Researcher: The target is a DUF190 domain-containing protein from Gammaproteobacteria: MKRETVSVVRIYLRESEHLLHRIEKLLREEGKVAGLTVLRAVEGFTGQGEKHSAFLLDLSLDLPLVIEFFDSPERVEQLLALLTAHFDLPHIITWSADRVSA

The starting nanobody, numbered sequentially along its chain, is: QVQLQESGGGLVQAGGSLRLSCAASGSTISTYAVGWYRQAPGKQRELVAVIYKDMTSYADSVKGRFTISRDNAKNTVYLQMDSLRPEDTAVYYCNANNFLDPSLNYWGQGTQVTVSS

Backbone model:
């Protein structure tokens, strides 16, 4: 069993910001990060902002989204530097983790 | 296989300018993310600037003073450093990282930049 250190990133955003496809393209198609998942939340808020819920939206899907990805710490550092320079992403968290493989 | 050679370092007075070059040989690096890192004595190495395609990013400490650029015909990436400060003193390293293939990750040997007050 092998353990490799990775950095895990979560980017919290809303669907109405129209950023998902551009960020996903960078991470998936260009960066080929080791893993990427897009999570659509049913409810959430950021800071002092208005609560956003799937149950409250009929015609406008301003749902909370989380883009989660991981890769080596060096690749994550470079990708985050590029992402934050080109997108307004005020809600990013990162943590260190071990990727386990057999 | 890519080999990276930094050049352009040296001693300069505060407020001065230097241009670092990272010349690649062996293969083109036009599709790589190329980063400039620096490491001062007793400190951890830090990312200073990165270029990937038409996208660039800079550390907050150098924004407005440093400019990264690429000349694909010369297979070379530059770091123009203006308004230099003593805290910019460090060994500067070039890194070329192929986002599509993580095994293609190369480092130069570094070039010393010393800024005197």
């Amino acid at each position: 069993m092998k353990r490799e250190t990775v950095s895990v990133v979560r980017i919290y955003l809303r669907e109405s910001e129209h950023l998902l496809h551009r960020i996903e393209k960078l991470l998936r198609e260009e960066g080929k990060v080791a893993g990427l998942t897009v999570l659509r939340a049913v409810e959430g808020f950021t800071g002092q902002g208005e609560k956003h819920s799937a149950f409250l939206l009929d015609l406008s899907l301003d749902l909370p989204l989380v883009i989660e990805f991981f890769d080596s710490p060096e690749r994550v550092e470079q990708l985050l530097a590029l992402l934050t320079a080109h997108f307004d992403l005020p809600h990013i968290i990162t943590w260190s983790a071990d990727r386990v493989s057999a | 296989q890519v080999q990276l050679q930094e050049s352009g370092g040296g001693l300069v007075q505060a407020g001065g300018s230097l241009r670092l070059s990272c010349a690649a040989s062996g293969s083109t690096i036009s599709t790589y993310a190329v980063g400039w890192y620096r490491q001062a004595p007793g400190k951890q190495r830090e990312l200073v600037a990165v270029i990937y395609k038409d996208m660039t990013s800079y550390a907050d400490s150098v924004k407005g003073r440093f400019t990264i650029s690429r000349d694909n015909a010369k297979n070379t990436v530059y770091l123009q450093m203006d308004s230099l400060r003593p805290e910019d003193t460090a060994v500067y390293y070039c890194n070329a990282n192929n986002f599509l293939d993580p095994s293609l990750n190369y480092w130069g040997q570094g070039t010393q930049v010393t800024v005197s007050s």

Where is the site?

Modeller: It is mostly helical, covering target Leu26 to Ala34 and Asp71 to Phe87, though the starting nanobody has no reliable placement. All structures and binding effects here are predictions, not experimental findings.

Researcher: What's the likely effect of Y52W in CDR2 with N97S and F99R in CDR3? The old residues have no known contacts.

Modeller: Likely a loss in binding. The mutant also lacks a reliable placement, so contacts can't explain it.

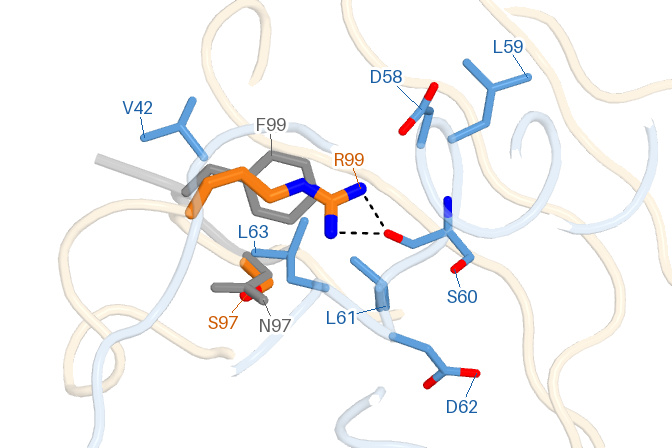
F99R and N97S near target Asp58 to Leu63, with old side chains gray, new ones orange and target residues blue. Here and below, any dashes link polar atoms that lie close in one sampled model; a bond that most other predictions lack is treated as absent in the text.

Researcher: If we make V50W and N97D, again without known contacts, do we lose affinity?

Modeller: Yes, predicted affinity falls. Added bulk and negative charge leave the binding mode unresolved.

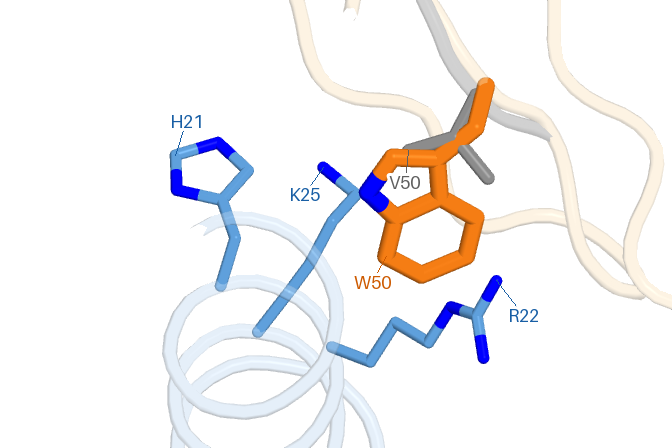
V50W near target His21, Arg22 and Lys25.

Researcher: Up, down, or flat for Y52L, N97S and N105R on the same unplaced start?

Modeller: Down, in the model, with no dependable interface to show why.

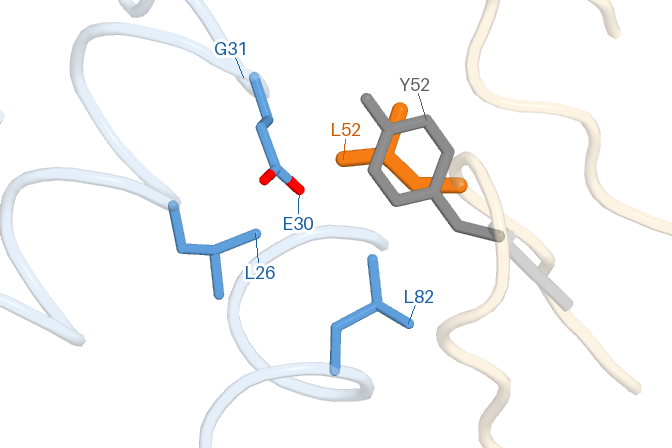
Y52L near target Leu26, Glu30 and Leu82.

Researcher: What should Y52E and S57R do, putting charges into the unplaced CDR2?

Modeller: Likely weaken binding. The placement is still uncertain, so the start remains the running best.

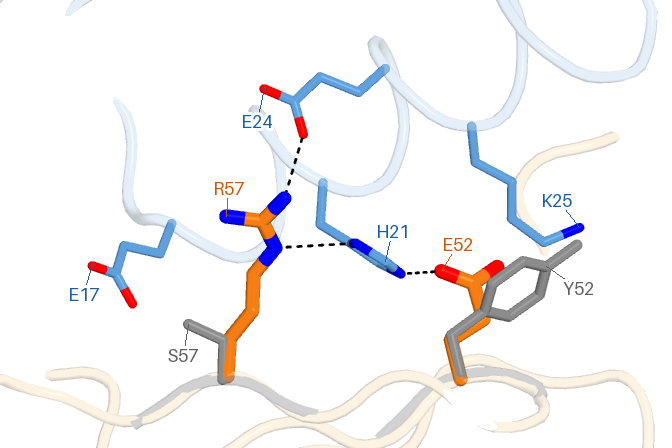
S57R and Y52E near target Glu17, His21, Glu24 and Lys25.

Researcher: Do we lose affinity with Y52L and L100S, also from the start?

Modeller: No, we're predicted to gain it, and this becomes the running best. A defined pose appears: Leu52 rests against target Leu82, a natural hydrophobic pairing, while Ser100 grazes target Lys32 and Arg75. Y52L also featured in a losing mutant, so its accompanying substitutions evidently matter.

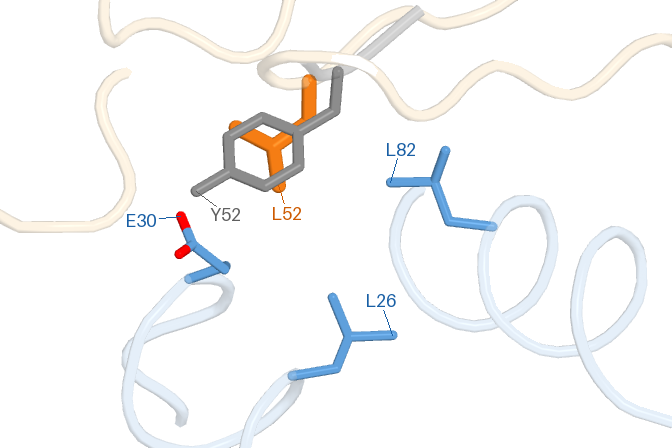
Y52L near target Leu26, Glu30 and Leu82.

Researcher: Which way for A33Q and N95R? Ala33 in CDR1 brushes target Gln78, and Asn95 hydrogen-bonds to target Glu74 and Gln78.

Modeller: Predicted binding goes down, and the pose becomes uncertain. Two longer side chains may crowd target Gln78 and disrupt the asparagine's short-range bonds.

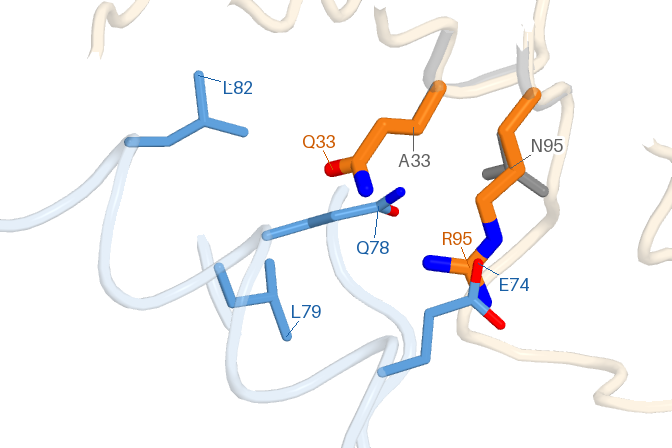
A33Q and N95R near target Glu74 and Gln78.

Researcher: What's the likely effect of A33Y, K53F and M55F? Besides Ala33's light contact, Lys53 forms a salt bridge with target Glu30, and Met55 lies against target Leu26 and His86.

Modeller: Likely a large loss, with no reliable placement. Phenylalanine cannot keep the salt bridge, and three rigid rings may be hard to accommodate.

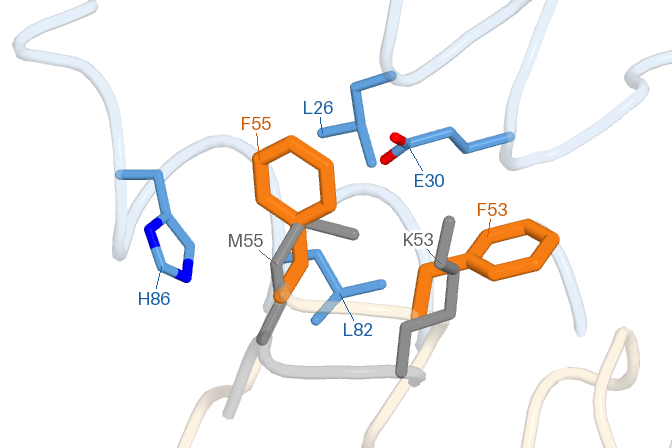
M55F and K53F near target Leu26, Glu30 and His86.

Researcher: Do L52P, S57R and N105Y cost affinity? Leu52 touches target Leu82. Ser57 sits against target Ala81 and Leu82, hydrogen-bonding to the former's backbone. Asn105 hydrogen-bonds to target Glu74.

Modeller: Yes, predicted affinity falls sharply, and the pose is unresolved. Proline may distort CDR2, and arginine may be too long to sit against the helix.

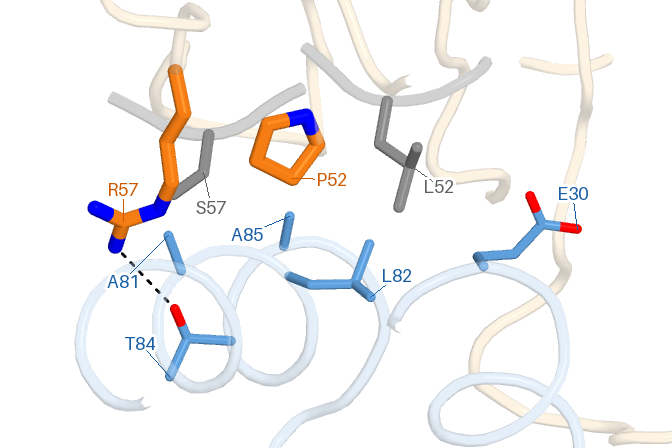
S57R and L52P near target Glu30, Ala81 and Leu82.

Researcher: Up, down, or flat for M55N, S57V and F99E? Met55 and Ser57 have the contacts just described. Phe99 touches target Gly31, Lys32, Arg75 and Leu79, with a backbone hydrogen bond to Arg75.

Modeller: Flat, by prediction, so the running best stands. Asn55 shifts to target Glu30 and Leu82, hydrogen-bonding to the glutamate. Val57 keeps the packing without the hydrogen bond, and Glu99 touches only target Gly31. Nanobody Lys53 and Asp54 gain backbone bonds to target Glu30, but the salt bridge goes and Asp54 brings a like charge close. Gains and losses plausibly cancel.

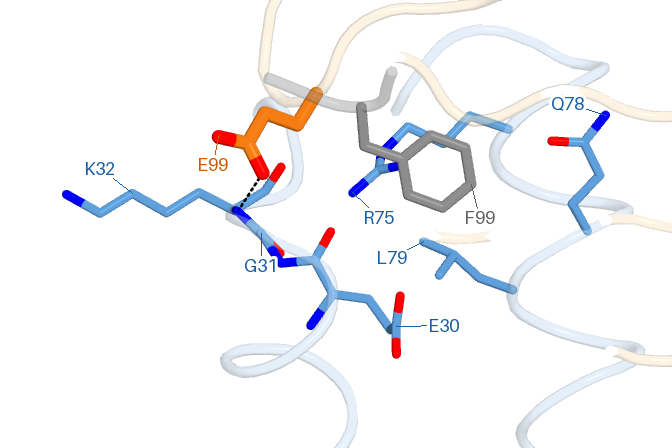
F99E near target Gly31, Lys32, Arg75 and Leu79.

Researcher: What should we expect from A59G, N98R and F99D? Of the old residues, only Phe99 makes steady contact, around target Lys32 and Arg75.

Modeller: Likely a large gain, and this is the new running best. Asp99 touches target Lys32 and keeps the backbone bond to target Arg75, which Arg98 grazes; Gly59 makes no steady contact. Nanobody Asn97 gains hydrogen bonds to target Arg75 and Gln78, and Ser100 reaches target Ala34. A small acid may suit this basic patch and let CDR3 settle, though no substitution is isolated.

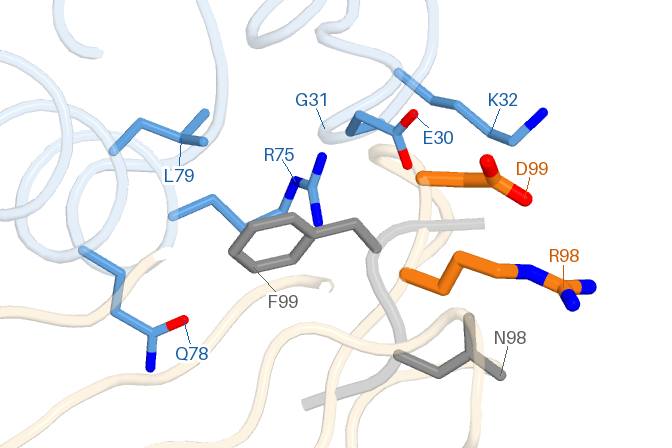
F99D and N98R near target Lys32, Arg75 and Gln78.

Researcher: Do we lose affinity with L52N and S100D? Leu52 now touches target Glu30 and Leu82, and Ser100 touches target Ala34.

Modeller: Yes, heavily in the model, and the placement becomes unreliable. Both put strongly polar groups against nonpolar partners, probably shedding water for little return.

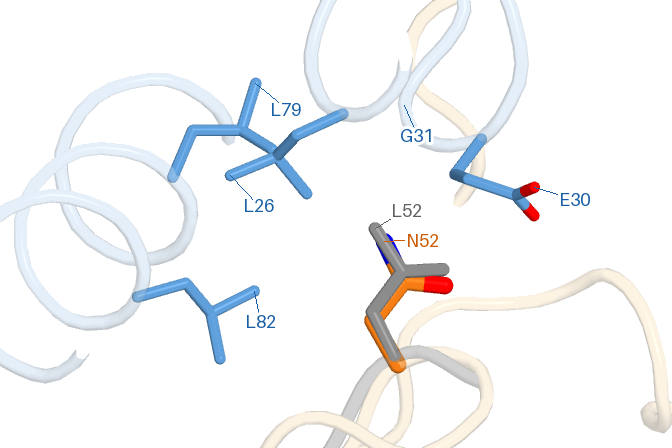
L52N near target Leu26, Glu30 and Leu82.

Researcher: Which way for S100H and S103G? Ser100 contacts target Ala34, while Ser103 has no steady partner.

Modeller: Predicted binding goes up, and both carry into the running best. His100 still meets target Ala34, and Gly103 stays free. The ring may cover more surface, or glycine may ease the loop's turn, but the contacts don't settle it.

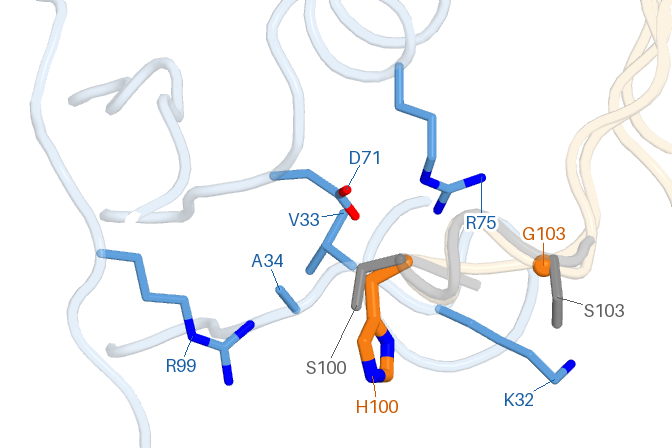
S100H and S103G near target Lys32, Ala34 and Asp71.

Researcher: What's the likely effect of T31R and N97D? Thr31 skims target Glu30, and Asn97 hydrogen-bonds to target Arg75 and Gln78.

Modeller: Likely a large loss. The pose shifts, Arg31 finds no steady partner, and Asp97 forms a salt bridge with target Arg22. Nanobody Asp99 and His100 lose their contacts, suggesting CDR3 has been dislodged.

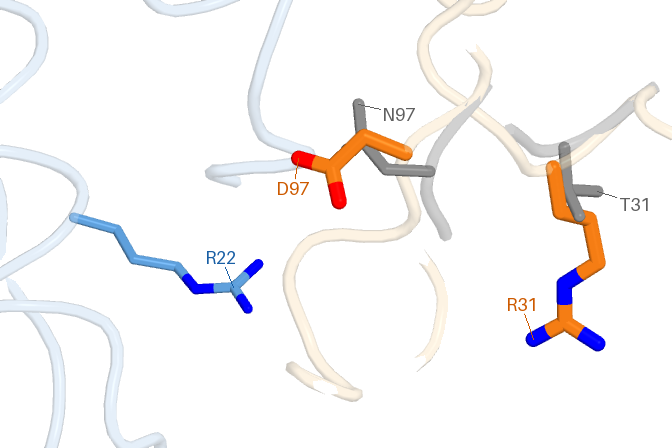
N97D and T31R, with target Arg22.

Researcher: Does N97D with R98G cost affinity? Asn97 has those same bonds, and Arg98 lightly touches target Glu30 to Lys32, plus Arg75.

Modeller: Yes, predicted affinity drops steeply. Asp97 forms a salt bridge with target Arg75 but loses the bond to target Gln78, and Gly98 has no steady contact. Despite new contacts elsewhere, Asp99 and His100 lose their packing. Asparagine both donates and accepts hydrogen bonds, which aspartate's charge may not make up for, though N97D never appears alone.

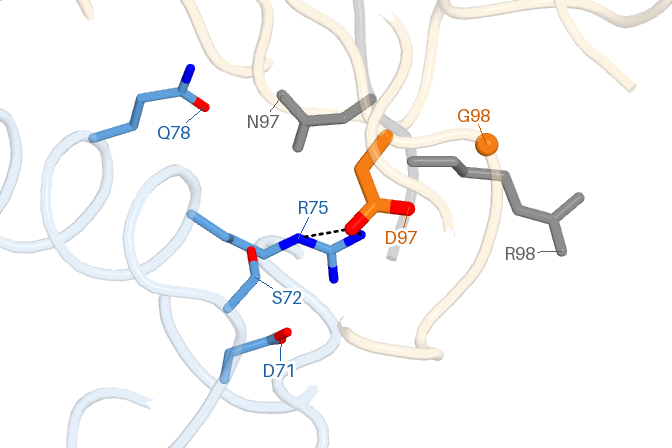
N97D and R98G near target Arg75 and Gln78.

Researcher: Up, down, or flat for M55L and S57V? Met55 touches target Leu26 and His86, and Ser57 bonds to the backbone of target Ala81.

Modeller: Far down in the prediction, without a dependable pose. Leucine is branched and valine has no hydroxyl, so the fit may suffer. Yet S57V appeared in the flat mutant, so its effect may depend on context.

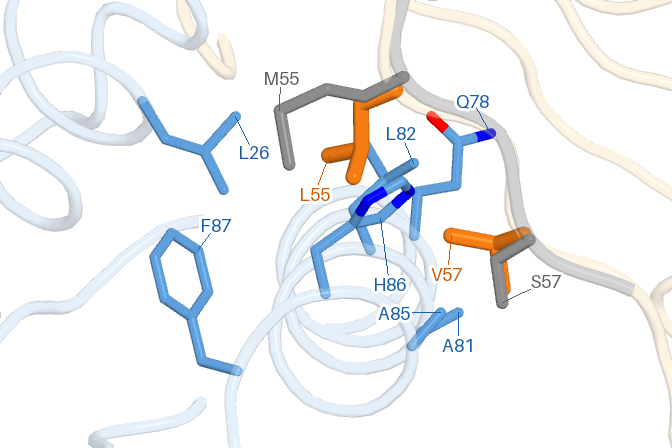
M55L and S57V near target Leu26, Ala81 and His86.

Researcher: What should M55F, D99F and H100R do? The old residues touch target Leu26 and His86, Lys32 and Arg75, and Ala34, respectively.

Modeller: Likely weaken binding greatly. The nanobody docks differently, with Phe55 on target Glu30 and Leu82, Phe99 on target Leu80 and Thr84, and Arg100 on target Glu77. Phe99 fitted the earlier pose, so its size alone is an unlikely explanation.

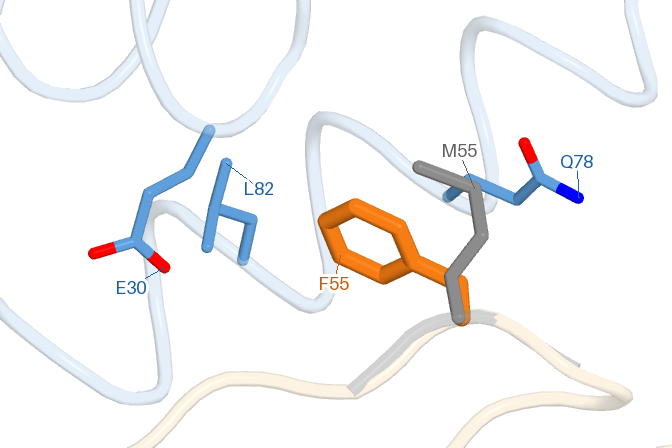
M55F near target Glu30, Gln78 and Leu82.

Researcher: Do we lose affinity with G35V, L52N and N95D? Gly35 grazes target Gln78, Asn95 hydrogen-bonds to it, and Leu52 meets target Glu30 and Leu82.

Modeller: Yes, a large computed loss, with the pose unresolved. Valine may crowd target Gln78, aspartate may be repelled by target Glu74, and Asn52 gives up hydrophobic surface.

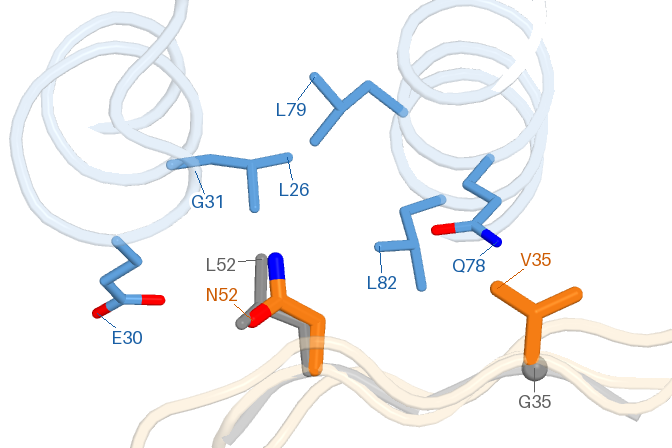
L52N and G35V near target Gln78 and Leu82.

Researcher: Which way for L52Y, M55D and D99Q? Leu52 and Met55 reach target Leu82 and Leu26, while Asp99 sits by target Lys32 and Arg75.

Modeller: Predicted binding goes far down, and no clear placement remains. Tyr52 may fit poorly, Asp55 puts charge at a hydrophobic contact, and Gln99 removes it from a basic patch.

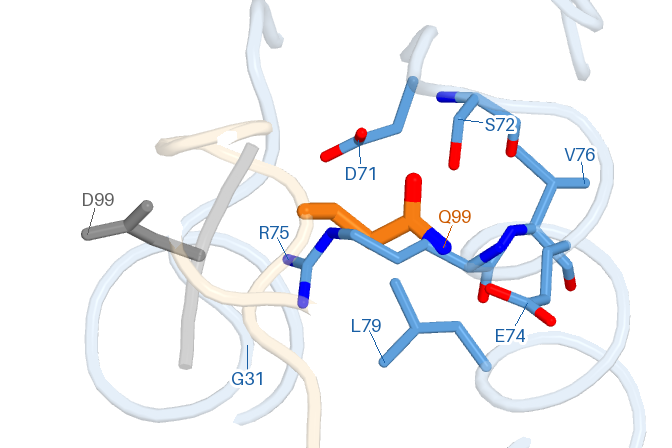
D99Q near target Gly31, Arg75 and Leu79.

Researcher: What's the likely effect of T56R, S57L and N105Y? Thr56's backbone hydrogen-bonds to target His86, Ser57 bonds to target Ala81, and Asn105 to target Glu74.

Modeller: Likely a large loss, leaving the pose uncertain. Bulky replacements for three compact polar residues may hold the nanobody off the helix.

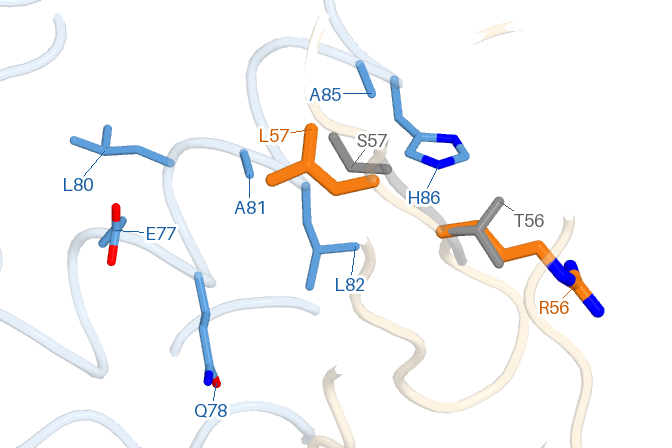
S57L and T56R near target Ala81, Leu82 and His86.

Researcher: Which design is best overall?

Modeller: The one carrying Y52L, A59G, N98R, F99D, L100H and S103G, predicted to bind far better than the start, with a confident interface: QVQLQESGGGLVQAGGSLRLSCAASGSTISTYAVGWYRQAPGKQRELVAVILKDMTSYGDSVKGRFTISRDNAKNTVYLQMDSLRPEDTAVYYCNANRDHDPGLNYWGQGTQVTVSS

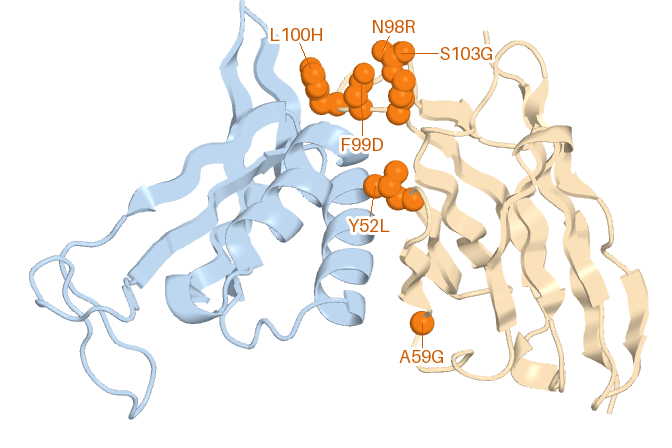
The final complex, with the target pale blue, the nanobody pale orange and changed side chains as orange spheres.

Researcher: What does this target want from a binder?

Modeller: The predictions favor aliphatic side chains around target Leu82 and Leu26, supplied by nanobody Val50, Leu52 and Met55, with Lys53 beside target Glu30. They favor compact hydrogen-bonding residues along the helix: nanobody Ser57 to target Ala81, Thr56's backbone to target His86, Asn95 and Asn97 to target Gln78, and Asn105 to target Glu74. Framework Tyr37, Leu47 and Trp107 support that face. In CDR3, Asn97 and Asp99 hold target Arg75, with Asp99 also against target Lys32 and His100 against target Ala34.

They disfavor strongly polar residues at nanobody position 52, aromatic rings at 55, long side chains at 57, and charges replacing Asn95 or Asn97, even where a salt bridge forms. Since every mutant combines substitutions, each single-position preference remains an inference.